User: Which surface of this fungal peptidyl-tRNA hydrolase does the nanobody cover? Numbering is sequential along each chain.
Target: MQLDLDLAGYSALAAISLSIGFIAARLLNERSFTKPANDGIYSVTEDCKLVLVVRMDLKMGPGKIAAQCSHATLGCYRAMRSRNPVLLNHWERTGQTKVALRCPNEDELIALQKEAQRLNICVQTIRDAGRTQITAGSRTVLGILGPTRLVNQVTGMLRLL
Starting nanobody: QVQLQESGGGLVQAGESLRLSCAASGGSISNYAMGWFRQAPGKEREFVASINRFGTPTYAMDFVKGRFTISRDNSKNTLYLQMNSLKPEDTAVYYCAAMRKIDDTKKASSYDYWGQGTQVTVSS

Predicted complex (target, then binder):
């Protein structure tokens, strides 16, 4: 009887199935993305920007803000590279426009994240590792990368940092 | 320029409910954060509740949460405050306000447009 091979086969399939399920759930819950057949093609010529929304109630110093915004930039870049590389290349080639905005508290940051997800815009939440005065795992910066038109629907009412 | 007009105030008994309305004109409120403030005689204007353009509310301290509900209907260009289980300490002039750029929603100074207020009086 090849019980060990059968169990190994079932274990591998279970692990693959669970991994696929976790990846799918994370994509649906953590990042709103859709493969829009037409939006991807038409978006290649549309102005794009990265918005970095910084939580002001955490009282982060300038160096911390810079580091957290850098994490958000890389996070959005990596996510967009797999989601919509054509749009990412367009943003990158047209100057990698970035705007830093401020947000008064965590509730507003979460609301912005949810709206970006609803609009299927690339959004990345940066959490602090707990190496500073702020609580470990705190949401610090929200990165939103996409067409300026859609990004402005989410963040257009925020003030510049 | 948005103009705001409150209505629905009045005299009620403790334990009763009122629903305040704030009708906006001269522009759509769909892109604004909206808020309710109140001012009792001899006191400073205090934050009651706000609602962002996505419909997410924020309430003043726990003593209003659960009794008051802020909502908005962008199709009617109107903001609401449902006030349940009213108490005499809720007696105040209630003001509707709108914020063009998002800032601290609990600070009155963050709001650009204000209504004239509606009186709510709760007798014991």
């Amino acid at each position: 009887m090849q019980l060990d091979l059968d169990l190994a086969g079932y274990s591998a399939l279970a692990a693959i199935s669970l991994s696929i399920g976790f990846i799918a759930a994370r994509l649906l819950n953590e990042r709103s993305f859709t493969k829009p057949a037409n939006d991807g093609i038409y978006s290649v010529t549309e102005d794009c920007k990265l918005v970095l929304v910084v939580r002001m109630d955490l009282k982060m110093g300038p160096g911390k803000i810079a580091a957290q915004c850098s994490h958000a930039t890389l996070g959005c870049y990596r996510a967009m590279r797999s989601r919509n590389p054509v749009l990412l290349n367009h943003w990158e080639r047209t100057g990698q426009t970035k705007v830093a905005l401020r947000c008064p508290n965590e509730d507003e940051l979460i609301a912005l994240q949810k709206e970006a997800q609803r609009l299927n815009i690339c959004v990345q939440t940066i959490r602090d590792a707990g190496r500073t005065q702020i609580t470990a795992g705190s949401r610090t910066v929200l990165g939103i990368l996409g067409p300026t038109r859609l990004v402005n629907q989410v963040t257009g009412m925020l003030r510049l940092l | 320029q948005v103009q705001l007009q409150e209505s629905g105030g009045g005299l009620v008994q403790a334990g009763e409910s009122l629903r305040l309305s704030c009708a906006a004109s001269g522009g759509s409120i769909s892109n604004y954060a909206m808020g309710w403030f109140r001012q009792a005689p001899g006191k400073e204007r205090e934050f009651v509740a706000s609602i962002n353009r996505f419909g997410t509310p924020t309430y003043a301290m726990d003593f209003v949460k659960g009794r008051f509900t802020i909502s908005r209907d962008n199709s009617k260009n109107t903001l609401y405050l449902q006030m349940n289980s009213l108490k005499p300490e809720d007696t105040a002039v209630y003001y509707c306000a709108a914020m063009r750029k998002i800032d601290d929603t609990k600070k009155a100074s963050s709001y650009d447009y204000w209504g004239q207020g509606t009186q709510v009086t709760v007798s014991s």

Advisor: It covers a helix carrying E108, A111, L112 and E115, the end of another helix at Q153 and V154, and the loop from G156 to R159, with P104 at the edge. The surface is largely hydrophobic, with acidic residues on the first helix and a basic one, R159, in the loop. In the nanobody, CDR2 supplies R53, whose side chain hydrogen-bonds the backbone of the target's Q153 and V154, and F54, which packs against A111, L112, E115 and V154. CDR3 supplies K101, which hydrogen-bonds the backbone of G156; I102, which pairs backbone to backbone with M157; and D103, which forms a salt bridge with R159. All of this, structures and binding outcomes alike, is computed from models of the two proteins together, not measured.

User: Take that start as the reference. What happens with R53->Q, F54->Y, T56->N in CDR2 and I102->Y in CDR3?

Advisor: Predicted binding is weaker, so the reference stays. The old R53 and F54 contacts span both helices, while I102 packs on the target's M157 and L158. The variant's own pose is too uncertain to show what replaces them. One possible factor is the hydroxyl that tyrosine brings to position 54, among mostly hydrophobic neighbors, but the four substitutions can't be separated.

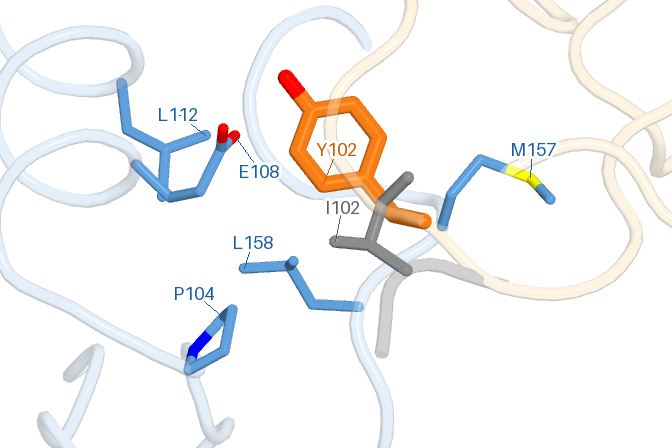
I102->Y beside the target's P104, E108, L112, M157 and L158, with the old side chain gray, the new one orange and target residues blue. Here and below, any dashes link polar atoms that lie close in one sampled model; the description keeps to bonds found in a majority of the models.

User: And R53->K with T56->S, K101->R and D104->G?

Advisor: This combination is also disfavored by the calculation, and the reference is unchanged. R53 and K101 both hydrogen-bond target backbone, at Q153 and V154 and at G156. The swaps keep both positive charges, so charge alone doesn't account for the result. Lysine and arginine differ in size and in hydrogen-bonding groups, which may matter here, though no reliable pose shows it.

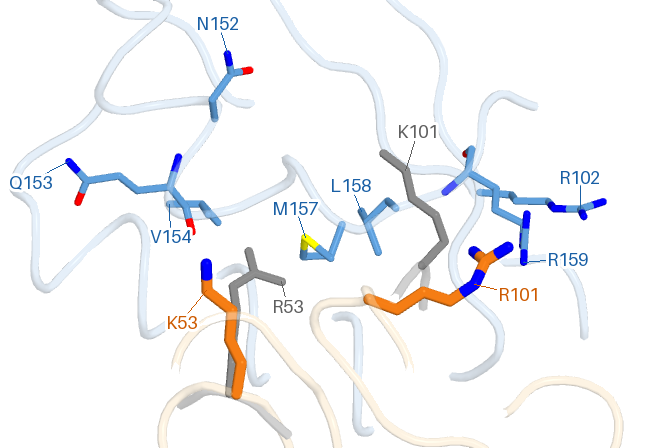
R53->K and K101->R laid onto the earlier design's pose, near the target's Q153, V154, M157 and R159.

User: What about A33->R in CDR1 together with T56->I in CDR2?

Advisor: The pair is predicted to strengthen binding, and it becomes the reference. A33 had no steady contact with the target; R33 forms a salt bridge with E108. At position 56, threonine only grazed A111, whereas isoleucine packs on D107 and A111. Opposite charges meeting at E108 probably help, but the two substitutions were not tested apart.

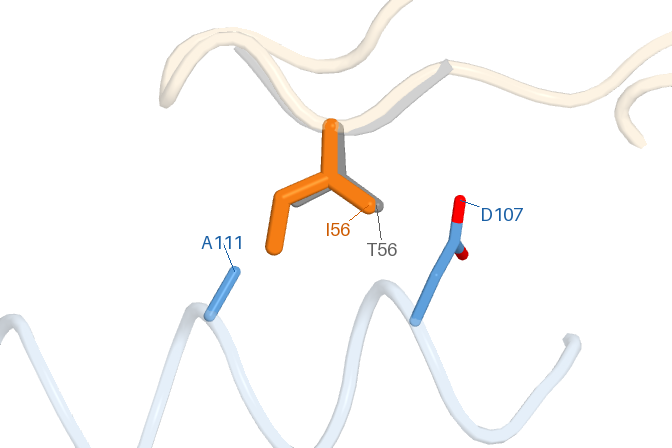
T56->I near the target's D107 and A111, with the old binder laid onto the new pose.

User: From that reference, how do K101->Q and D104->F in CDR3 fare?

Advisor: Together they are expected to make a much weaker binder, so R33 and I56 stay in a reference that keeps K101 and D104. K101 hydrogen-bonds the backbone of G156 and packs on the target's M157 and R159; D104 only brushes P104. Glutamine is shorter than lysine and uncharged, so it may replace that contact poorly. The share owed to D104->F is unknown.

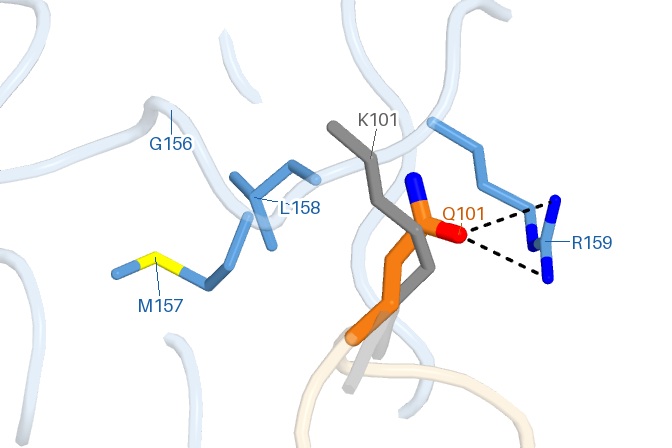
K101->Q near the target's G156, M157, L158 and R159.

User: Now S28->Y in CDR1, with R100->F, K101->Y and I102->W in CDR3?

Advisor: Binding is predicted to weaken greatly, and the reference holds. S28 has no steady contact and R100 barely meets M157, but K101 and I102 are both engaged. I102 now packs on the target's P104, E108, M157 and L158 while keeping its backbone pairing with M157. Two large aromatic side chains side by side may be hard to fit there, though the model gives no trustworthy pose to confirm it.

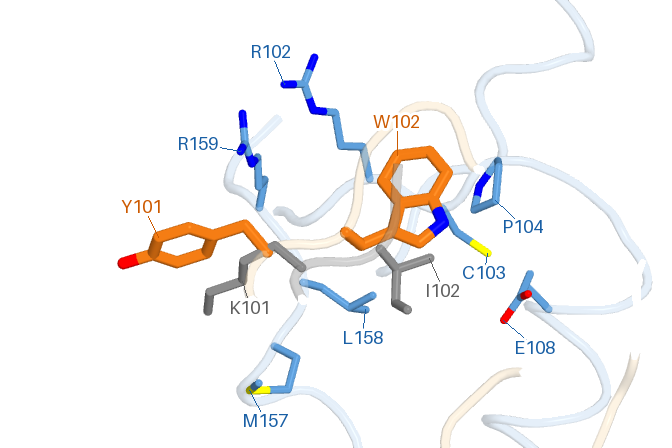
I102->W and K101->Y near the target's P104, E108, M157, L158 and R159.

User: What does I102->M do alone?

Advisor: It is strongly disfavored by the calculation, so I102 remains in the reference. Isoleucine's packing on P104, E108, M157 and L158 is the contact at stake. Methionine is also hydrophobic, but it is longer and unbranched, so it may fill the space differently. With no dependable pose for the variant, the contacts don't settle why the loss is so large.

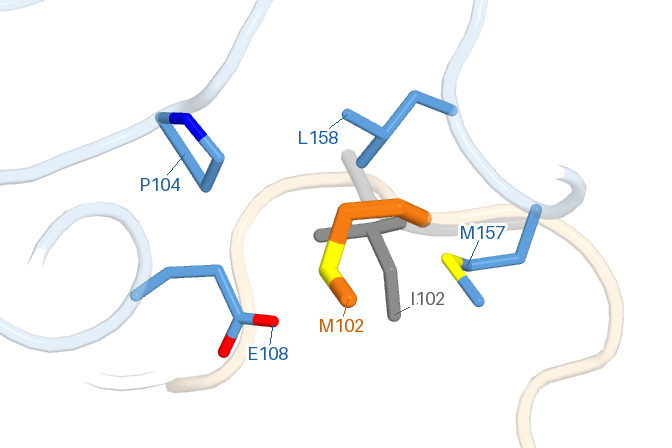
I102->M near the target's P104, E108, M157 and L158.

User: And I102->M combined with R53->W, I56->T and D104->V?

Advisor: This one is predicted to bind far more tightly, and all four substitutions enter the reference. R53 had been bonded to E108 and to the backbone of V154. W53 gives up that salt bridge, but its side chain hydrogen-bonds the backbone of Q153 and V154 and packs on M157 and L158. M102 packs on C103, P104, E108 and L158 and keeps the backbone pairing with M157. T56 retains only A111, V104 still just grazes P104, and the unchanged T105 gains a hydrogen bond to E108. Tryptophan's broad aromatic surface may suit this hydrophobic patch. Methionine, unfavorable alone, is tolerated in this company, but no single substitution can claim the gain.

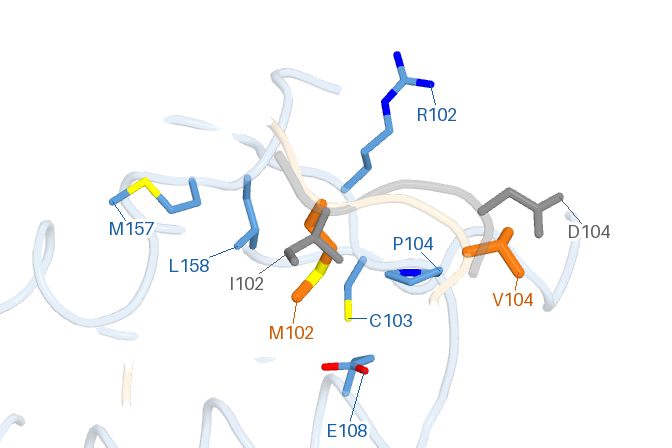
I102->M and D104->V near the target's C103, P104, E108, M157 and L158.

User: Suppose W53->R and M102->I are reversed, with R33->V and K101->Y added?

Advisor: Predicted binding is much weaker, and the reference keeps W53 and M102. The variant alters four engaged positions at once: R33 at E108, W53 at Q153 and V154, K101 at G156, and M102 around P104 and L158. Valine carries no charge to pair with E108, which is one likely cost among several that can't be ranked.

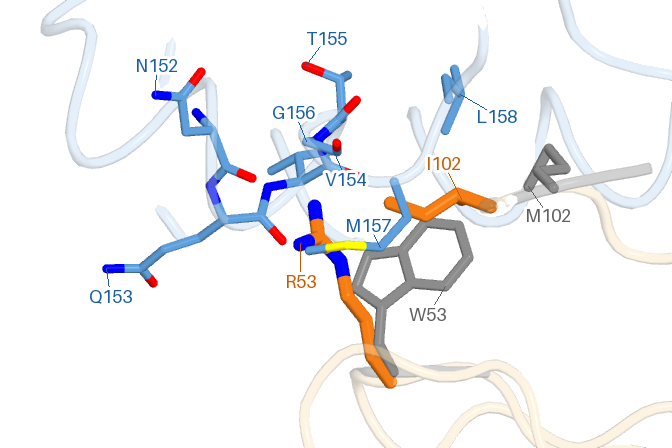
M102->I and W53->R laid onto the earlier design's pose, near the target's Q153, V154, M157 and L158.

User: What about T105->A, the only change, in CDR3?

Advisor: It is favored by the calculation, and A105 joins the reference. The gain is not obvious from the contacts. T105's hydrogen bond to E108 disappears, W53 loses its hydrogen bonds to the backbone of Q153 and V154, and N31 no longer packs on M157. In return, F54 adds packing on M157, and M102 adds L112. Extra hydrophobic packing may outweigh the lost polar contacts, but that is only an inference.

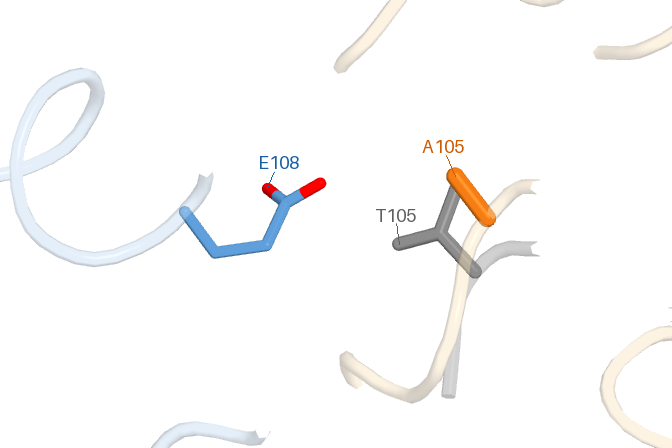
T105->A beside the target's E108.

User: Next, R33->Y, F54->N, D103->N and V104->I?

Advisor: The combination is predicted to weaken binding by a wide margin, leaving the reference as it was. F54 packs on L112, E115, V154 and M157, and R33 holds its salt bridge with E108. D103 no longer pairs with R159 in the reference; like V104, it only skims P104. Asparagine is small and polar, a probable mismatch for F54's mostly hydrophobic surroundings, though the other changes may contribute.

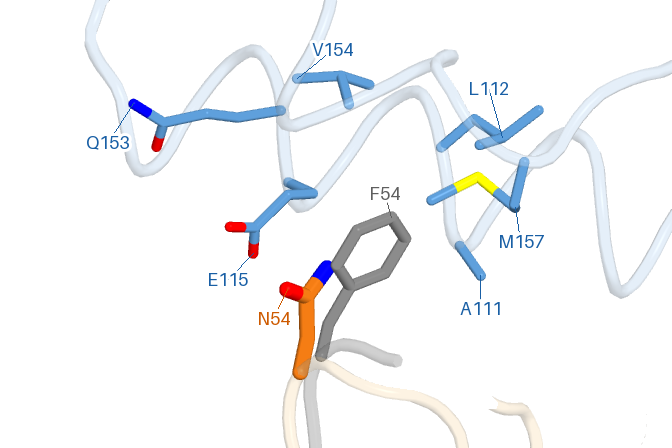
F54->N laid onto the earlier design's pose, near the target's A111, L112, E115, V154 and M157.

User: And R33->G, R100->H, D103->Q and A105->I?

Advisor: This variant is expected to be a far weaker binder, so nothing carries forward. Of the four, only R33 makes a strong contact, its salt bridge with E108; R100, D103 and A105 lie lightly against M157, P104 and E108. Glycine has no side chain with which to meet E108, a plausible reason for part of the loss.

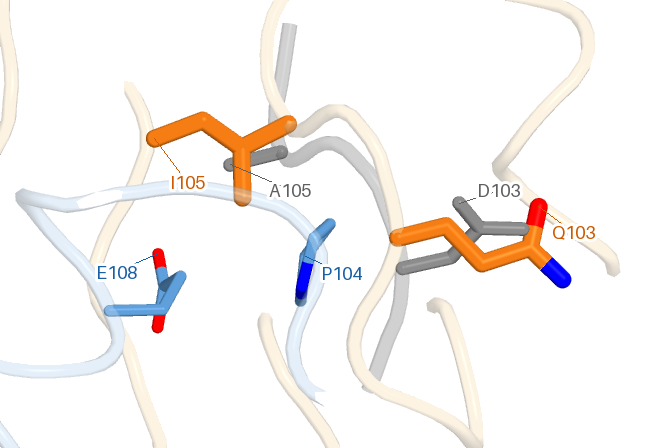
D103->Q and A105->I near the target's P104 and E108.

User: How about R33->S, F54->W, K101->L and D103->N?

Advisor: The calculation disfavors it heavily, and the reference stands. R33's pairing with E108, F54's packing and K101's bond to the backbone of G156 are all put at risk. Leucine's side chain cannot form a hydrogen bond, so that last contact could not be kept. Tryptophan at 54 preserves aromaticity but is larger; its separate effect is unknown.

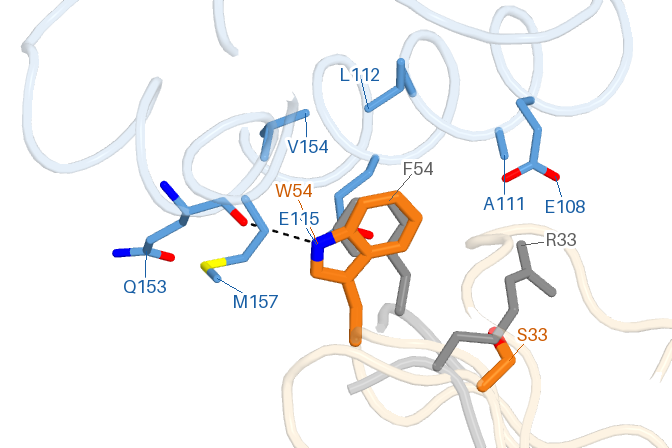
F54->W and R33->S near the target's E108, L112, E115, V154 and M157.

User: F54->M with D103->H?

Advisor: Much weaker binding is predicted, so F54 and D103 remain. F54 is the well-packed one of the two, resting on L112, E115, V154 and M157. Methionine is hydrophobic but flexible and not aromatic, so it may be a poor stand-in for the ring. Because D103->H came along, this variant doesn't prove the point.

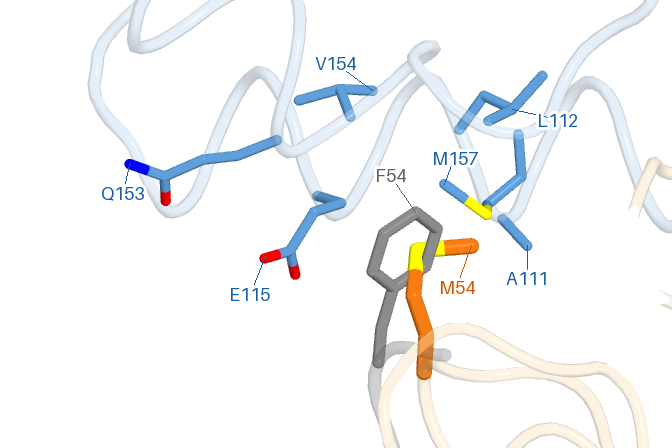
F54->M near the target's A111, L112, E115, V154 and M157.

User: And W53->M by itself?

Advisor: On its own, this substitution is predicted to weaken binding severely, and W53 stays. Both side chains pack on the target's M157, so the listed contact survives and doesn't explain the drop. Methionine does lack tryptophan's large aromatic surface, which may be what the position needs.

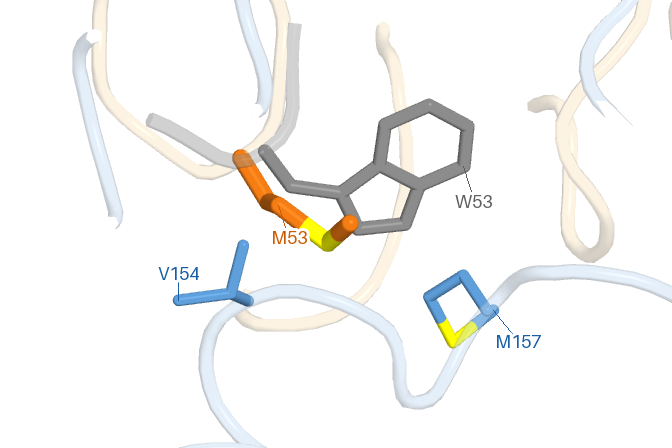
W53->M near the target's V154 and M157.

User: F54->L, also by itself?

Advisor: Predicted binding is again far weaker, and the reference keeps F54. Here the effect belongs to position 54 alone. Leucine is hydrophobic too, but smaller and without a ring, so it probably covers L112, E115, V154 and M157 less fully. The pose is too unsure to show that directly.

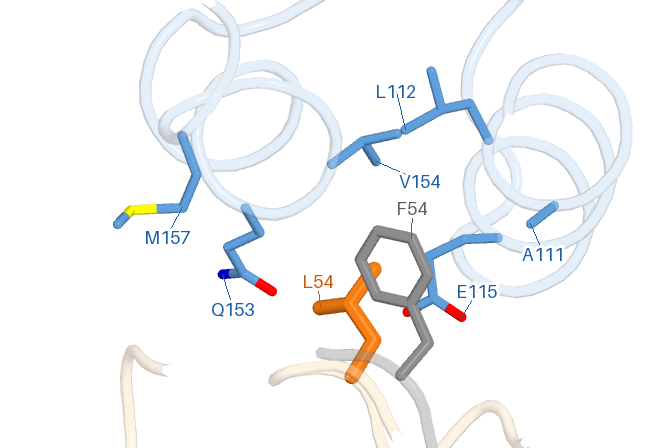
F54->L near the target's A111, L112, E115, V154 and M157.

User: What of R33->L, W53->Y, K101->I and V104->P?

Advisor: The set is predicted to bind much more weakly, with no change to the reference. R33 pairs with E108, K101 reaches the backbone of G156, and W53 packs on M157. Leucine and isoleucine remove both positive charges, which likely costs the E108 salt bridge in particular. Tyrosine and proline add uncertainties of their own.

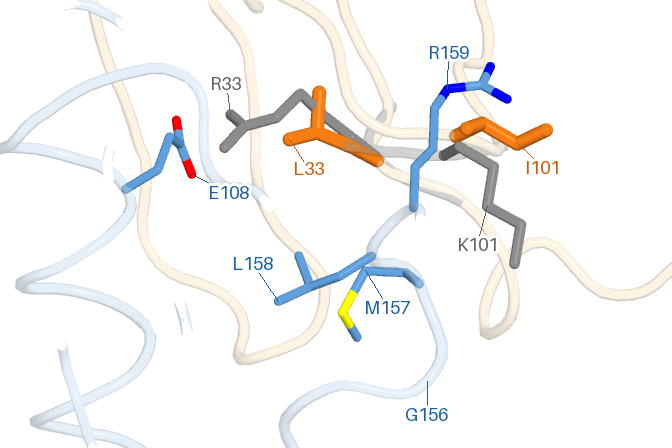
K101->I and R33->L laid onto the earlier design's pose, near the target's E108, G156, M157 and R159.

User: R33->L again, now with N52->D, W53->F and R100->Y?

Advisor: It is expected to be a far weaker binder, and the reference is retained. N52 merely touches A111 and R100 merely touches M157, while R33 and W53 do more. Phenylalanine keeps an aromatic ring at 53 but a smaller one, so it may cover M157 less well. Losing R33's charge opposite E108 could matter as much.

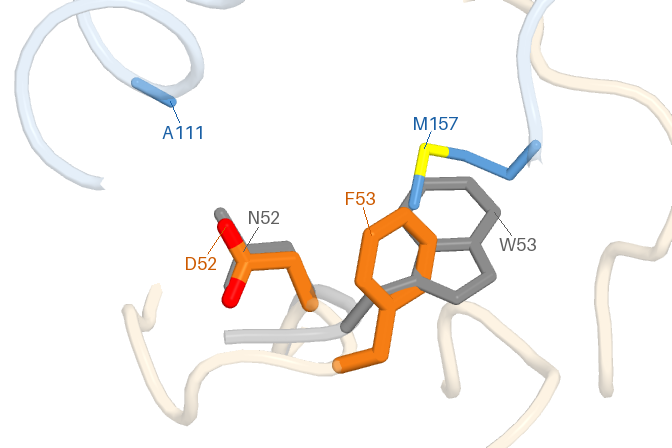
W53->F and N52->D laid onto the earlier design's pose, near the target's A111 and M157.

User: And W53->A, F54->H, K101->W and D103->L?

Advisor: Binding is predicted to be much weaker here too, so the reference survives intact. W53 and F54 both pack on M157, F54 also covers L112, E115 and V154, and K101 bonds to the backbone of G156. Alanine is far too small to replace tryptophan's surface, a likely part of the loss, though the four effects are merged.

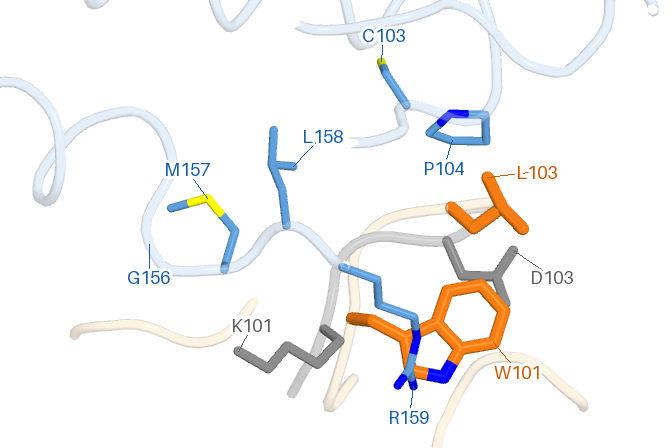
K101->W and D103->L laid onto the earlier design's pose, near the target's P104, G156, M157, L158 and R159.

User: Which design does that leave as the overall best?

Advisor: The one with A33->R, R53->W, I102->M, D104->V and T105->A relative to the start; position 56 is threonine again. It is predicted to bind far more tightly than the starting nanobody.
Final nanobody: QVQLQESGGGLVQAGESLRLSCAASGGSISNYRMGWFRQAPGKEREFVASINWFGTPTYAMDFVKGRFTISRDNSKNTLYLQMNSLKPEDTAVYYCAAMRKMDVAKKASSYDYWGQGTQVTVSS

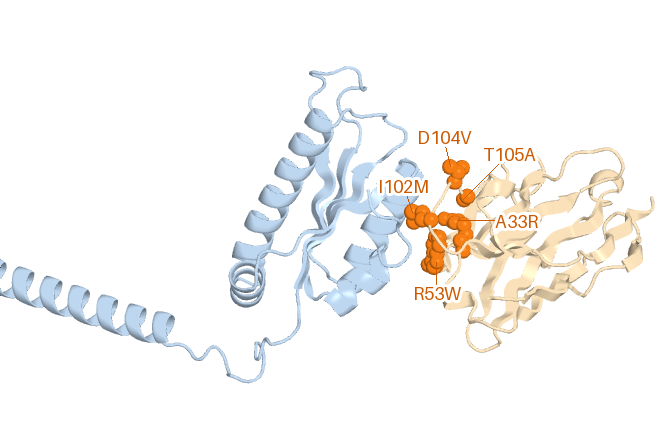
The whole final complex, target pale blue and binder pale orange, with the side chains that differ from the start as orange spheres.

User: So what does this target want from a binder?

Advisor: The predictions favor a large aromatic side chain at each of two CDR2 positions. F54, against L112, E115, V154 and M157, is the clearest case, since leucine alone is strongly disfavored and no other replacement appears in an improved design. At 53, tryptophan arrives in a favorable combination, and changing it to methionine alone is costly.

They also favor a positive charge at 33, facing E108. Every uncharged replacement for R33 falls in a much weaker variant, though always alongside other substitutions. K101 is best left as lysine, bonded to the backbone of G156; its replacements all lose, but never in isolation.

Position 102 wants a hydrophobic side chain whose best form depends on its neighbors: methionine is unfavorable alone beside R53, yet part of the improved design with W53. At 105, small alanine is favored over threonine, even at the price of a hydrogen bond. Position 56 seems more permissive, as threonine and isoleucine each appear in improved designs.

What to avoid, then, is trimming the aromatic surface at 53 and 54, dropping the charge opposite E108, or judging a substitution at 102 without regard to its surroundings.